Interviewer: The target is a bacterial GNAT family acetyltransferase: MPNESTADIIKTVTNKESNLVIRPFTASDTDVVILIWGQCGLIKPWNNPHLDIVRKLSFQPDWFLVGELYGEVIATAMFGCDEHRGWLNYFAVTPKFQKLGYGSQLMAFGEMKLIEKGCPKLNLQIRADNSTAAIFYKTVGYTQDTVISLGKRLIKDEALDKPIDKTINKPINNAQQKN

The starting minibinder is: MSLEEAIRIVKSLGGDYEPYFVQKEGRGYTVFVVRRRDPRNPRYDYYYLLIYDRRTRRLEIYSVRVR

Here is the predicted structure of the unmutated complex.
Amino acid sequence: MPNESTADIIKTVTNKESNLVIRPFTASDTDVVILIWGQCGLIKPWNNPHLDIVRKLSFQPDWFLVGELYGEVIATAMFGCDEHRGWLNYFAVTPKFQKLGYGSQLMAFGEMKLIEKGCPKLNLQIRADNSTAAIFYKTVGYTQDTVISLGKRLIKDEALDKPIDKTINKPINNAQQKN
Amino acid sequence: MSLEEAIRIVKSLGGDYEPYFVQKEGRGYTVFVVRRRDPRNPRYDYYYLLIYDRRTRRLEIYSVRVR
């Protein structure tokens, strides 16, 4: 196909120095990362976020990324590749910094690392009722696969910092607790 | 938008490094990443992230530091 001129395909150019710094997670980030996950609705009763961090640190820890502005962590992403497919978990941007391009910057960087590794596809899951996340991922090039996704809980996590509540089933013993 | 156009745009901004072309297609977006060593602080890599919206034909260029 003939190349289009730059004037035909680009109307405006905005050049911004990004103050975002992307780096691997370190243990000192634990509290702020879990706070961000809570603010973004990623903390669920059946998953202990500290255990999920420990699990990630045991496998491809350099792919657990944070984004900083002026030394403050404002975004997270757990990228990984199992030599067949890439996976993204715990992708979050602090609410006050959402829709400002930081999520797209972190996503583009993680995808670049996966491509360099030879990872041919990046998979992720979102809850069916999370239309905001669906819109974002569509914007950055993700499409819904035509598959049925199935899961089985193999290990029950204990809830962190949660008082024992006799009015609910113990979280680690009830895999059929609310969907 | 082609790799040659992305490289030309980056060079016009005064940044030059070995390009790493990453194209992803979404609804109205193409992203190109060009890697550059940050001369002000050698502990960082300095990337251009080009985010192009096909619907509006707007190009946003971010320079991002990576540790």

Designer: Every structure and binding outcome here is a computed prediction, not a measurement.

Interviewer: If you tried I9V with Y62L in the binder, what would you anticipate?

Designer: A predicted improvement, making this the best design so far. On strand 4, leucine keeps tyrosine's packing against target K16, S18 and Q105, so the ring seems dispensable. Binder position 9, in the helix, still only grazes target I10, while binder E5 gains contact with target I9. Neither substitution can take sole credit.

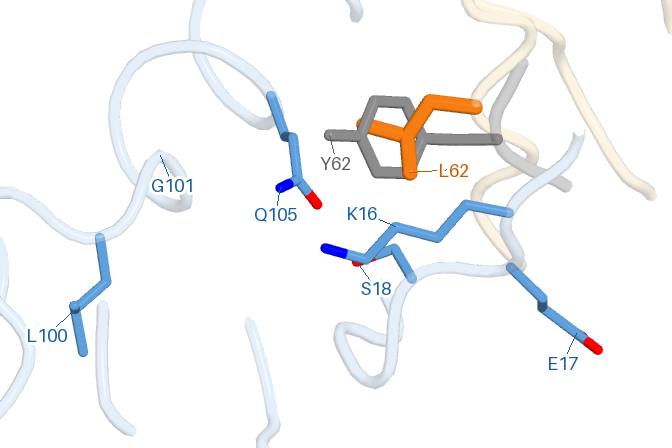
Y62L near target K16, S18 and Q105, with the old side chain gray, the new one orange and target residues blue. Throughout, dashed lines are the polar contacts of just the one model drawn; the text follows the consensus of the predictions, so the two can differ.

Interviewer: Rate E5K as a modification to that design.

Designer: Neutral, by prediction, so it isn't kept. The helix glutamate rests against target I9, and lysine hardly reaches it, suggesting that this contact matters little.

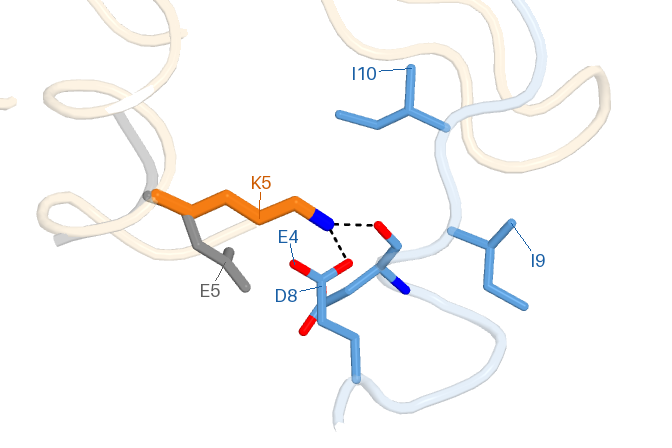
E5K beside target D8, I9 and I10.

Interviewer: Before I order E60D with R65E, do they hurt binding?

Designer: Yes, predicted binding suffers badly, with no reliable bound structure. Both sit on strand 4. Binder E60 only brushes the target, but R65 forms a salt bridge with target E17 and packs against V21. Glutamate there could turn attraction into repulsion, though the pair prevents assigning blame.

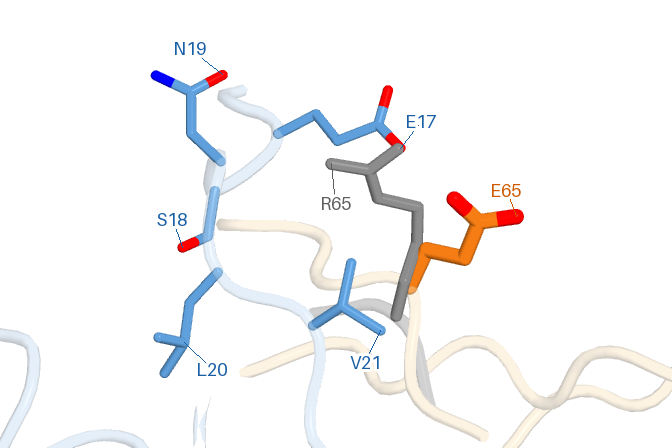
R65E on the earlier design's pose, near target E17 and V21.

Interviewer: Would dropping L49K from the panel mean missing a better binder?

Designer: No, predicted binding falls sharply, and the complex becomes uncertain. Binder L49, on strand 3, lies against Q105 and A108 of a target helix. Lysine probably puts a charge where it is costly to shield from water.

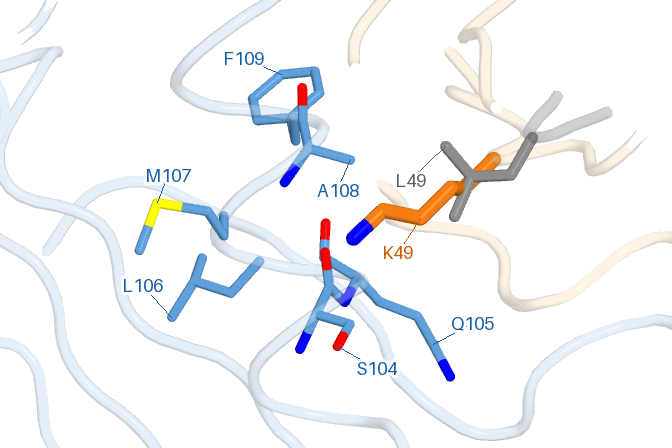
L49K on the earlier design's pose, facing target Q105 and A108.

Interviewer: E18D with E25D: gain, loss, or wash?

Designer: A large predicted loss, with no dependable docking. Neither strand 1 glutamate touches the target consistently, so contacts don't explain it. Aspartate is less suited to strands, which might unsettle the binder's sheet.

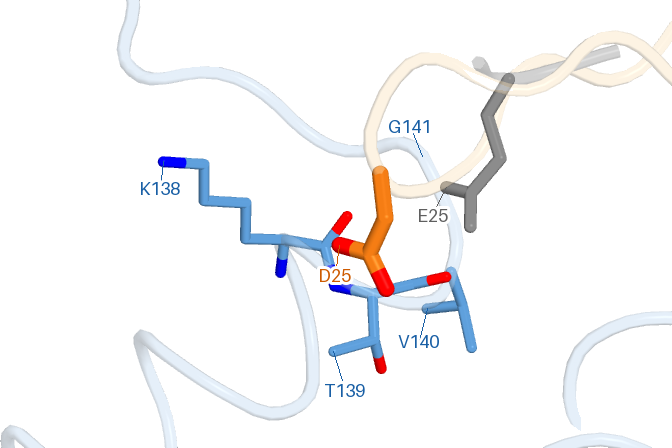
E25D on the earlier design's pose, near target K138 and T139.

Interviewer: What would you expect from F21Y with R57Y?

Designer: Essentially no predicted change, so neither stays. On strand 1, binder residue 21 loosens its hold on target I115. On strand 4, tyrosine 57 keeps the backbone pairing with target K11 and removes a clash of positive charges there, but loses a hydrogen bond to target D8 and packing on I10. These effects may cancel.

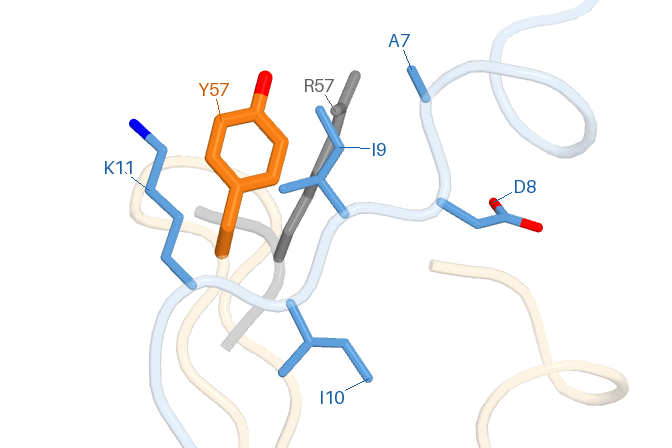
R57Y alongside target D8, I9, I10 and K11.

Interviewer: How do you rate E18D with L62G?

Designer: Very harmful, by prediction; no convincing complex emerges. Glycine removes the side chain that packs against target K16, S18 and Q105, and could make strand 4 floppier. But E18D appears in both this pair and the earlier aspartate pair, so it could also be responsible.

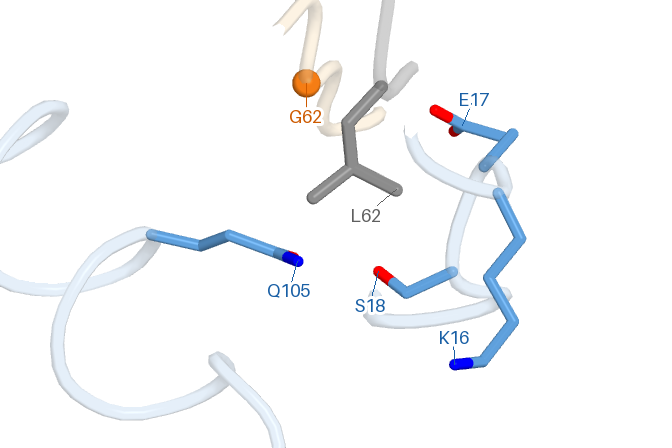
L62G near target K16, S18 and Q105.

Interviewer: Does P19Y with L49M hurt binding?

Designer: No, it is predicted to help, and becomes the best design so far. Methionine 49 keeps the contacts with target Q105 and A108 and also reaches S104. Like leucine, and unlike lysine, it is nonpolar. Position 19 has no stable target contact either way, but replacing proline might regularize strand 1. On that strand, binder F21, Q23 and K24 gain packing on target A108, V140 and T139, respectively. Either substitution could drive the gain.

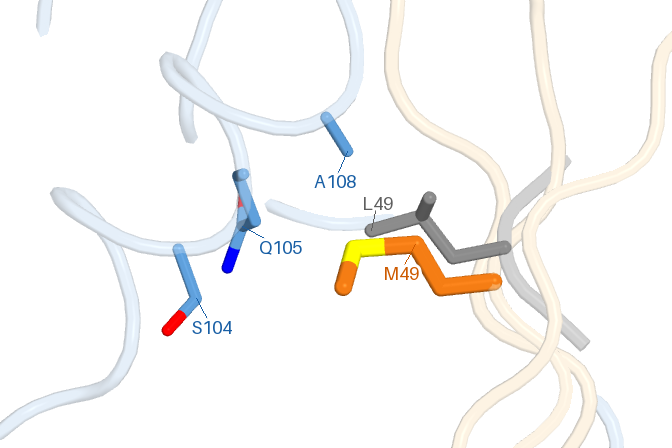
L49M against target S104, Q105 and A108.

Interviewer: Would I miss a better binder by skipping E25R?

Designer: No, predicted binding declines. Arginine hydrogen-bonds to the backbone of target T139, where glutamate makes no lasting contact. However, binder F21 loses packing on target A108 and E111, and binder Q23 loses its hydrogen bond to the backbone of target S104. The new bond seems to come at the expense of the strand's fit.

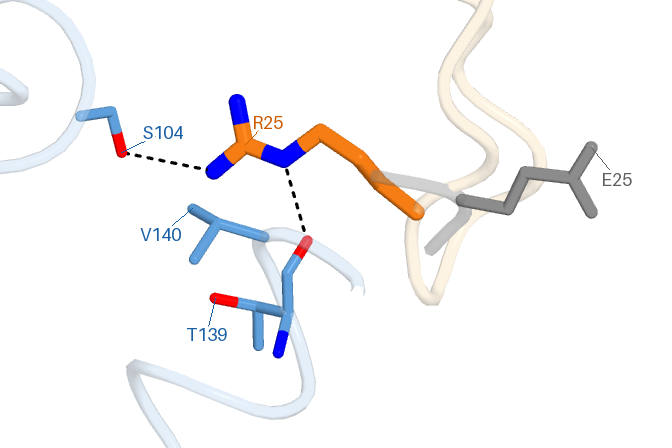
E25R near target S104, T139 and V140.

Interviewer: Quick check on F21K: gain, loss, or wash?

Designer: A predicted loss. Phenylalanine covers target A108, E111, M112 and I115, whereas lysine merely skims I115. Binder Q23 and M49 also lose touch with target S104. This helix face apparently suits a broad nonpolar ring better than a flexible charged chain.

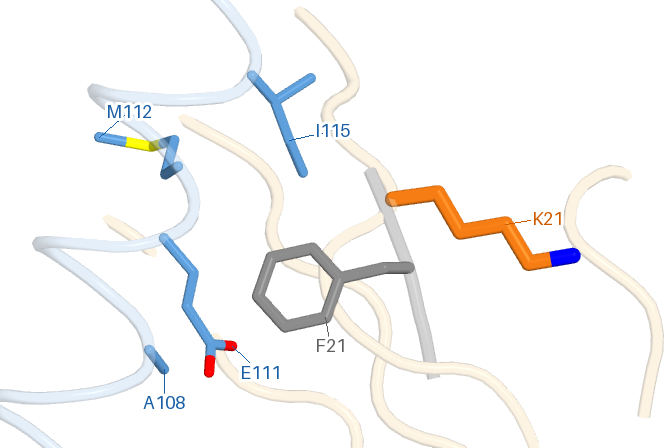
F21K facing target A108, E111, M112 and I115.

Interviewer: What do you anticipate for V9S with F21Y?

Designer: A predicted decline. Serine gives up valine's light touch on target I10, and tyrosine only brushes target E111 and V140, despite new contacts from the binder's N-terminus. The hydroxyl may fit poorly here, but F21Y is also part of the earlier neutral pair, so V9S or the changed background may matter.

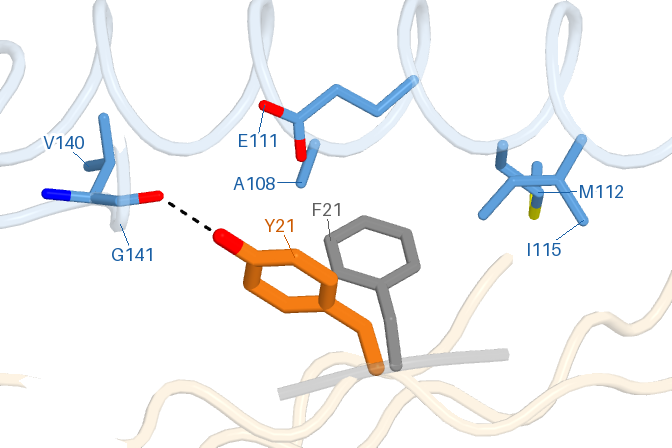
F21Y near target A108, E111, I115 and V140.

Interviewer: How would you rate G28P?

Designer: Severely harmful in the prediction, which finds no trustworthy binding arrangement. Binder G28 sits in a loop without regular target contact. Glycine can adopt backbone angles that proline cannot, so the turn between strands 1 and 2 may be disrupted.

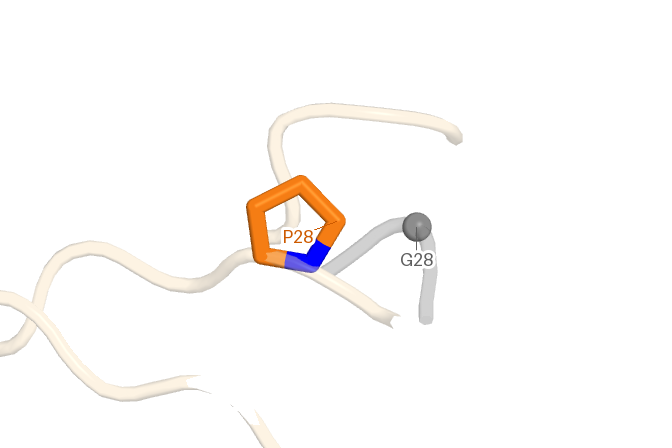
G28P on the earlier design's pose, with no target residue close enough to draw.

Interviewer: Before I order I61K, does it hurt binding?

Designer: No, predicted binding improves, and this is now the best design so far. Strand 4 keeps its backbone bonds to target T14 and K16, while lysine trades isoleucine's packing on target V13 and N15 for a hydrogen bond to N15. A polar partner plausibly suits that asparagine. Elsewhere, binder R35 gains packing on target M112, and binder L62 on target E17.

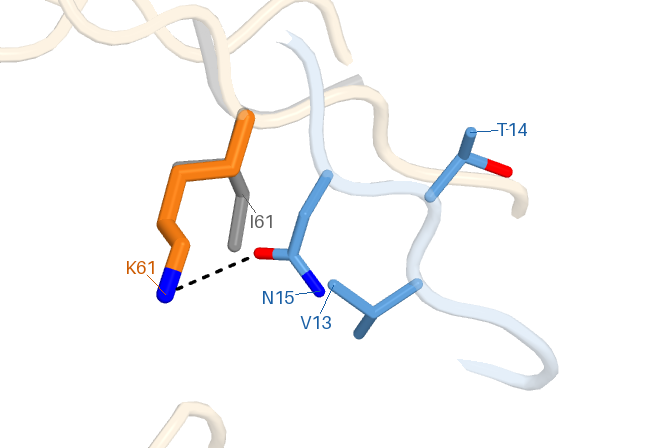
I61K beside target V13, T14 and N15.

Interviewer: Would dropping V31L with S63T cost me a better binder?

Designer: No, binding is expected to weaken. Binder position 31, on strand 2, stays clear of the target. Threonine 63 keeps the backbone pairing with target K16 and S18 and packs on E17, but loses serine's extra hydrogen bond to the K16 backbone. Binder R67 also loses its salt bridge to target E68. Either substitution could be responsible.

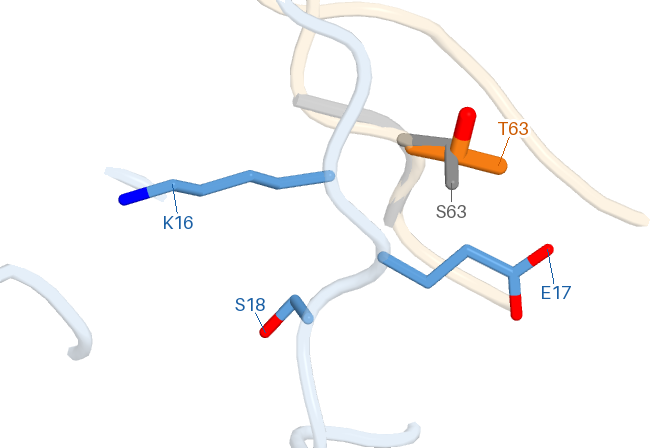
S63T next to target K16, E17 and S18.

Interviewer: K61R with L62R: gain, loss, or wash?

Designer: A heavy predicted loss, leaving no credible complex. The pair replaces the lysine bonded to target N15 and the leucine packed along target K16, E17 and S18. Arginine 62 could repel target K16, although the two effects aren't separated.

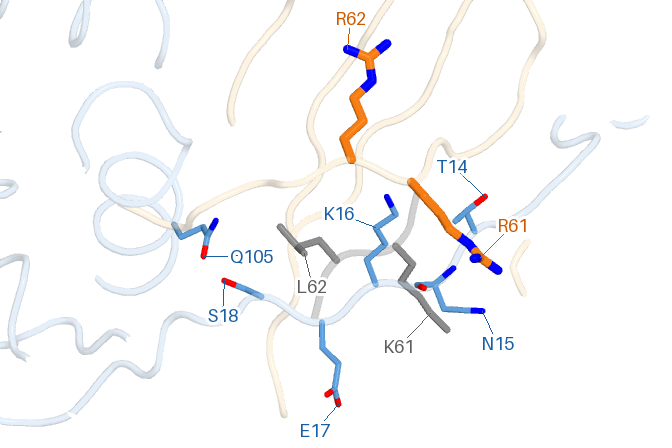
L62R and K61R on the earlier design's pose, near target N15, K16, E17 and S18.

Interviewer: What would you expect from G28P with S63T?

Designer: A steep predicted decline, again without a reliable bound structure. G28P does this alone, so the loop is the likely cause, and any cost of altering serine's bond to target K16 is hidden.

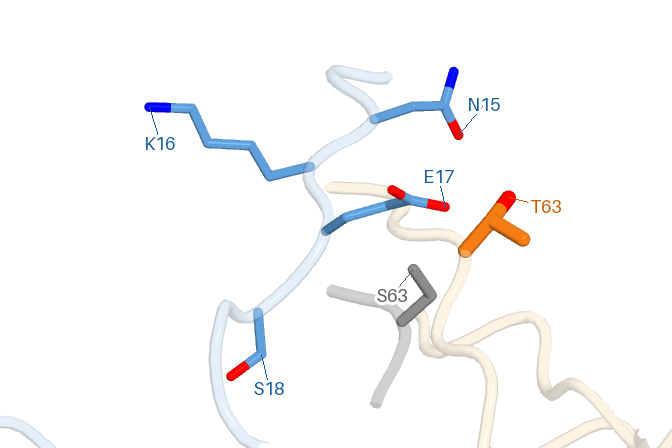
S63T on the earlier design's pose, near target K16, E17 and S18.

Interviewer: Which design comes out best overall?

Designer: The one carrying I9V, P19Y, L49M, I61K and Y62L, predicted to bind far better than the start, with a confidently modelled interface: MSLEEAIRVVKSLGGDYEYYFVQKEGRGYTVFVVRRRDPRNPRYDYYYMLIYDRRTRRLEKLSVRVR

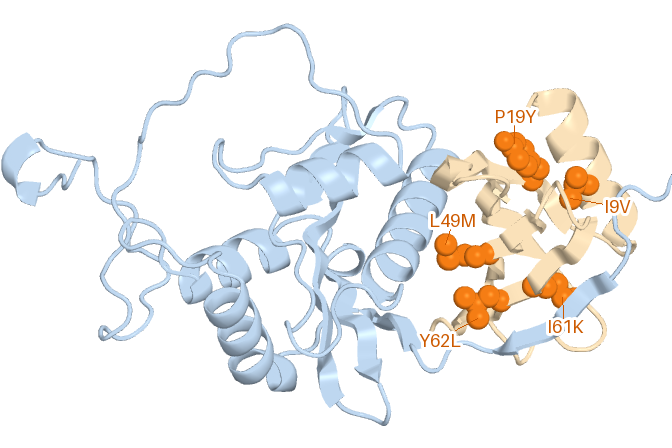
The final complex, with the target pale blue, the binder pale orange and side chains that differ from the start as orange spheres.

Interviewer: What does this target want from a binder?

Designer: The predictions favor a strand, binder residues 57 to 67, that pairs its backbone with the target between K11 and I22. Along it, they favor lysine at 61 for target N15 and leucine at 62, and more tentatively serine at 63 and arginine at 65.

They also favor nonpolar cover for the target helix from Q105 to I115: phenylalanine at binder position 21 and methionine or leucine at 49, with Y20 and Y47 packing alongside.

They argue against lysine at binder positions 21 or 49, arginine at 25 and proline in place of G28. Glycine or arginine at 62 and aspartate at 18 or 25 are suspect too, though each appears only in a pair.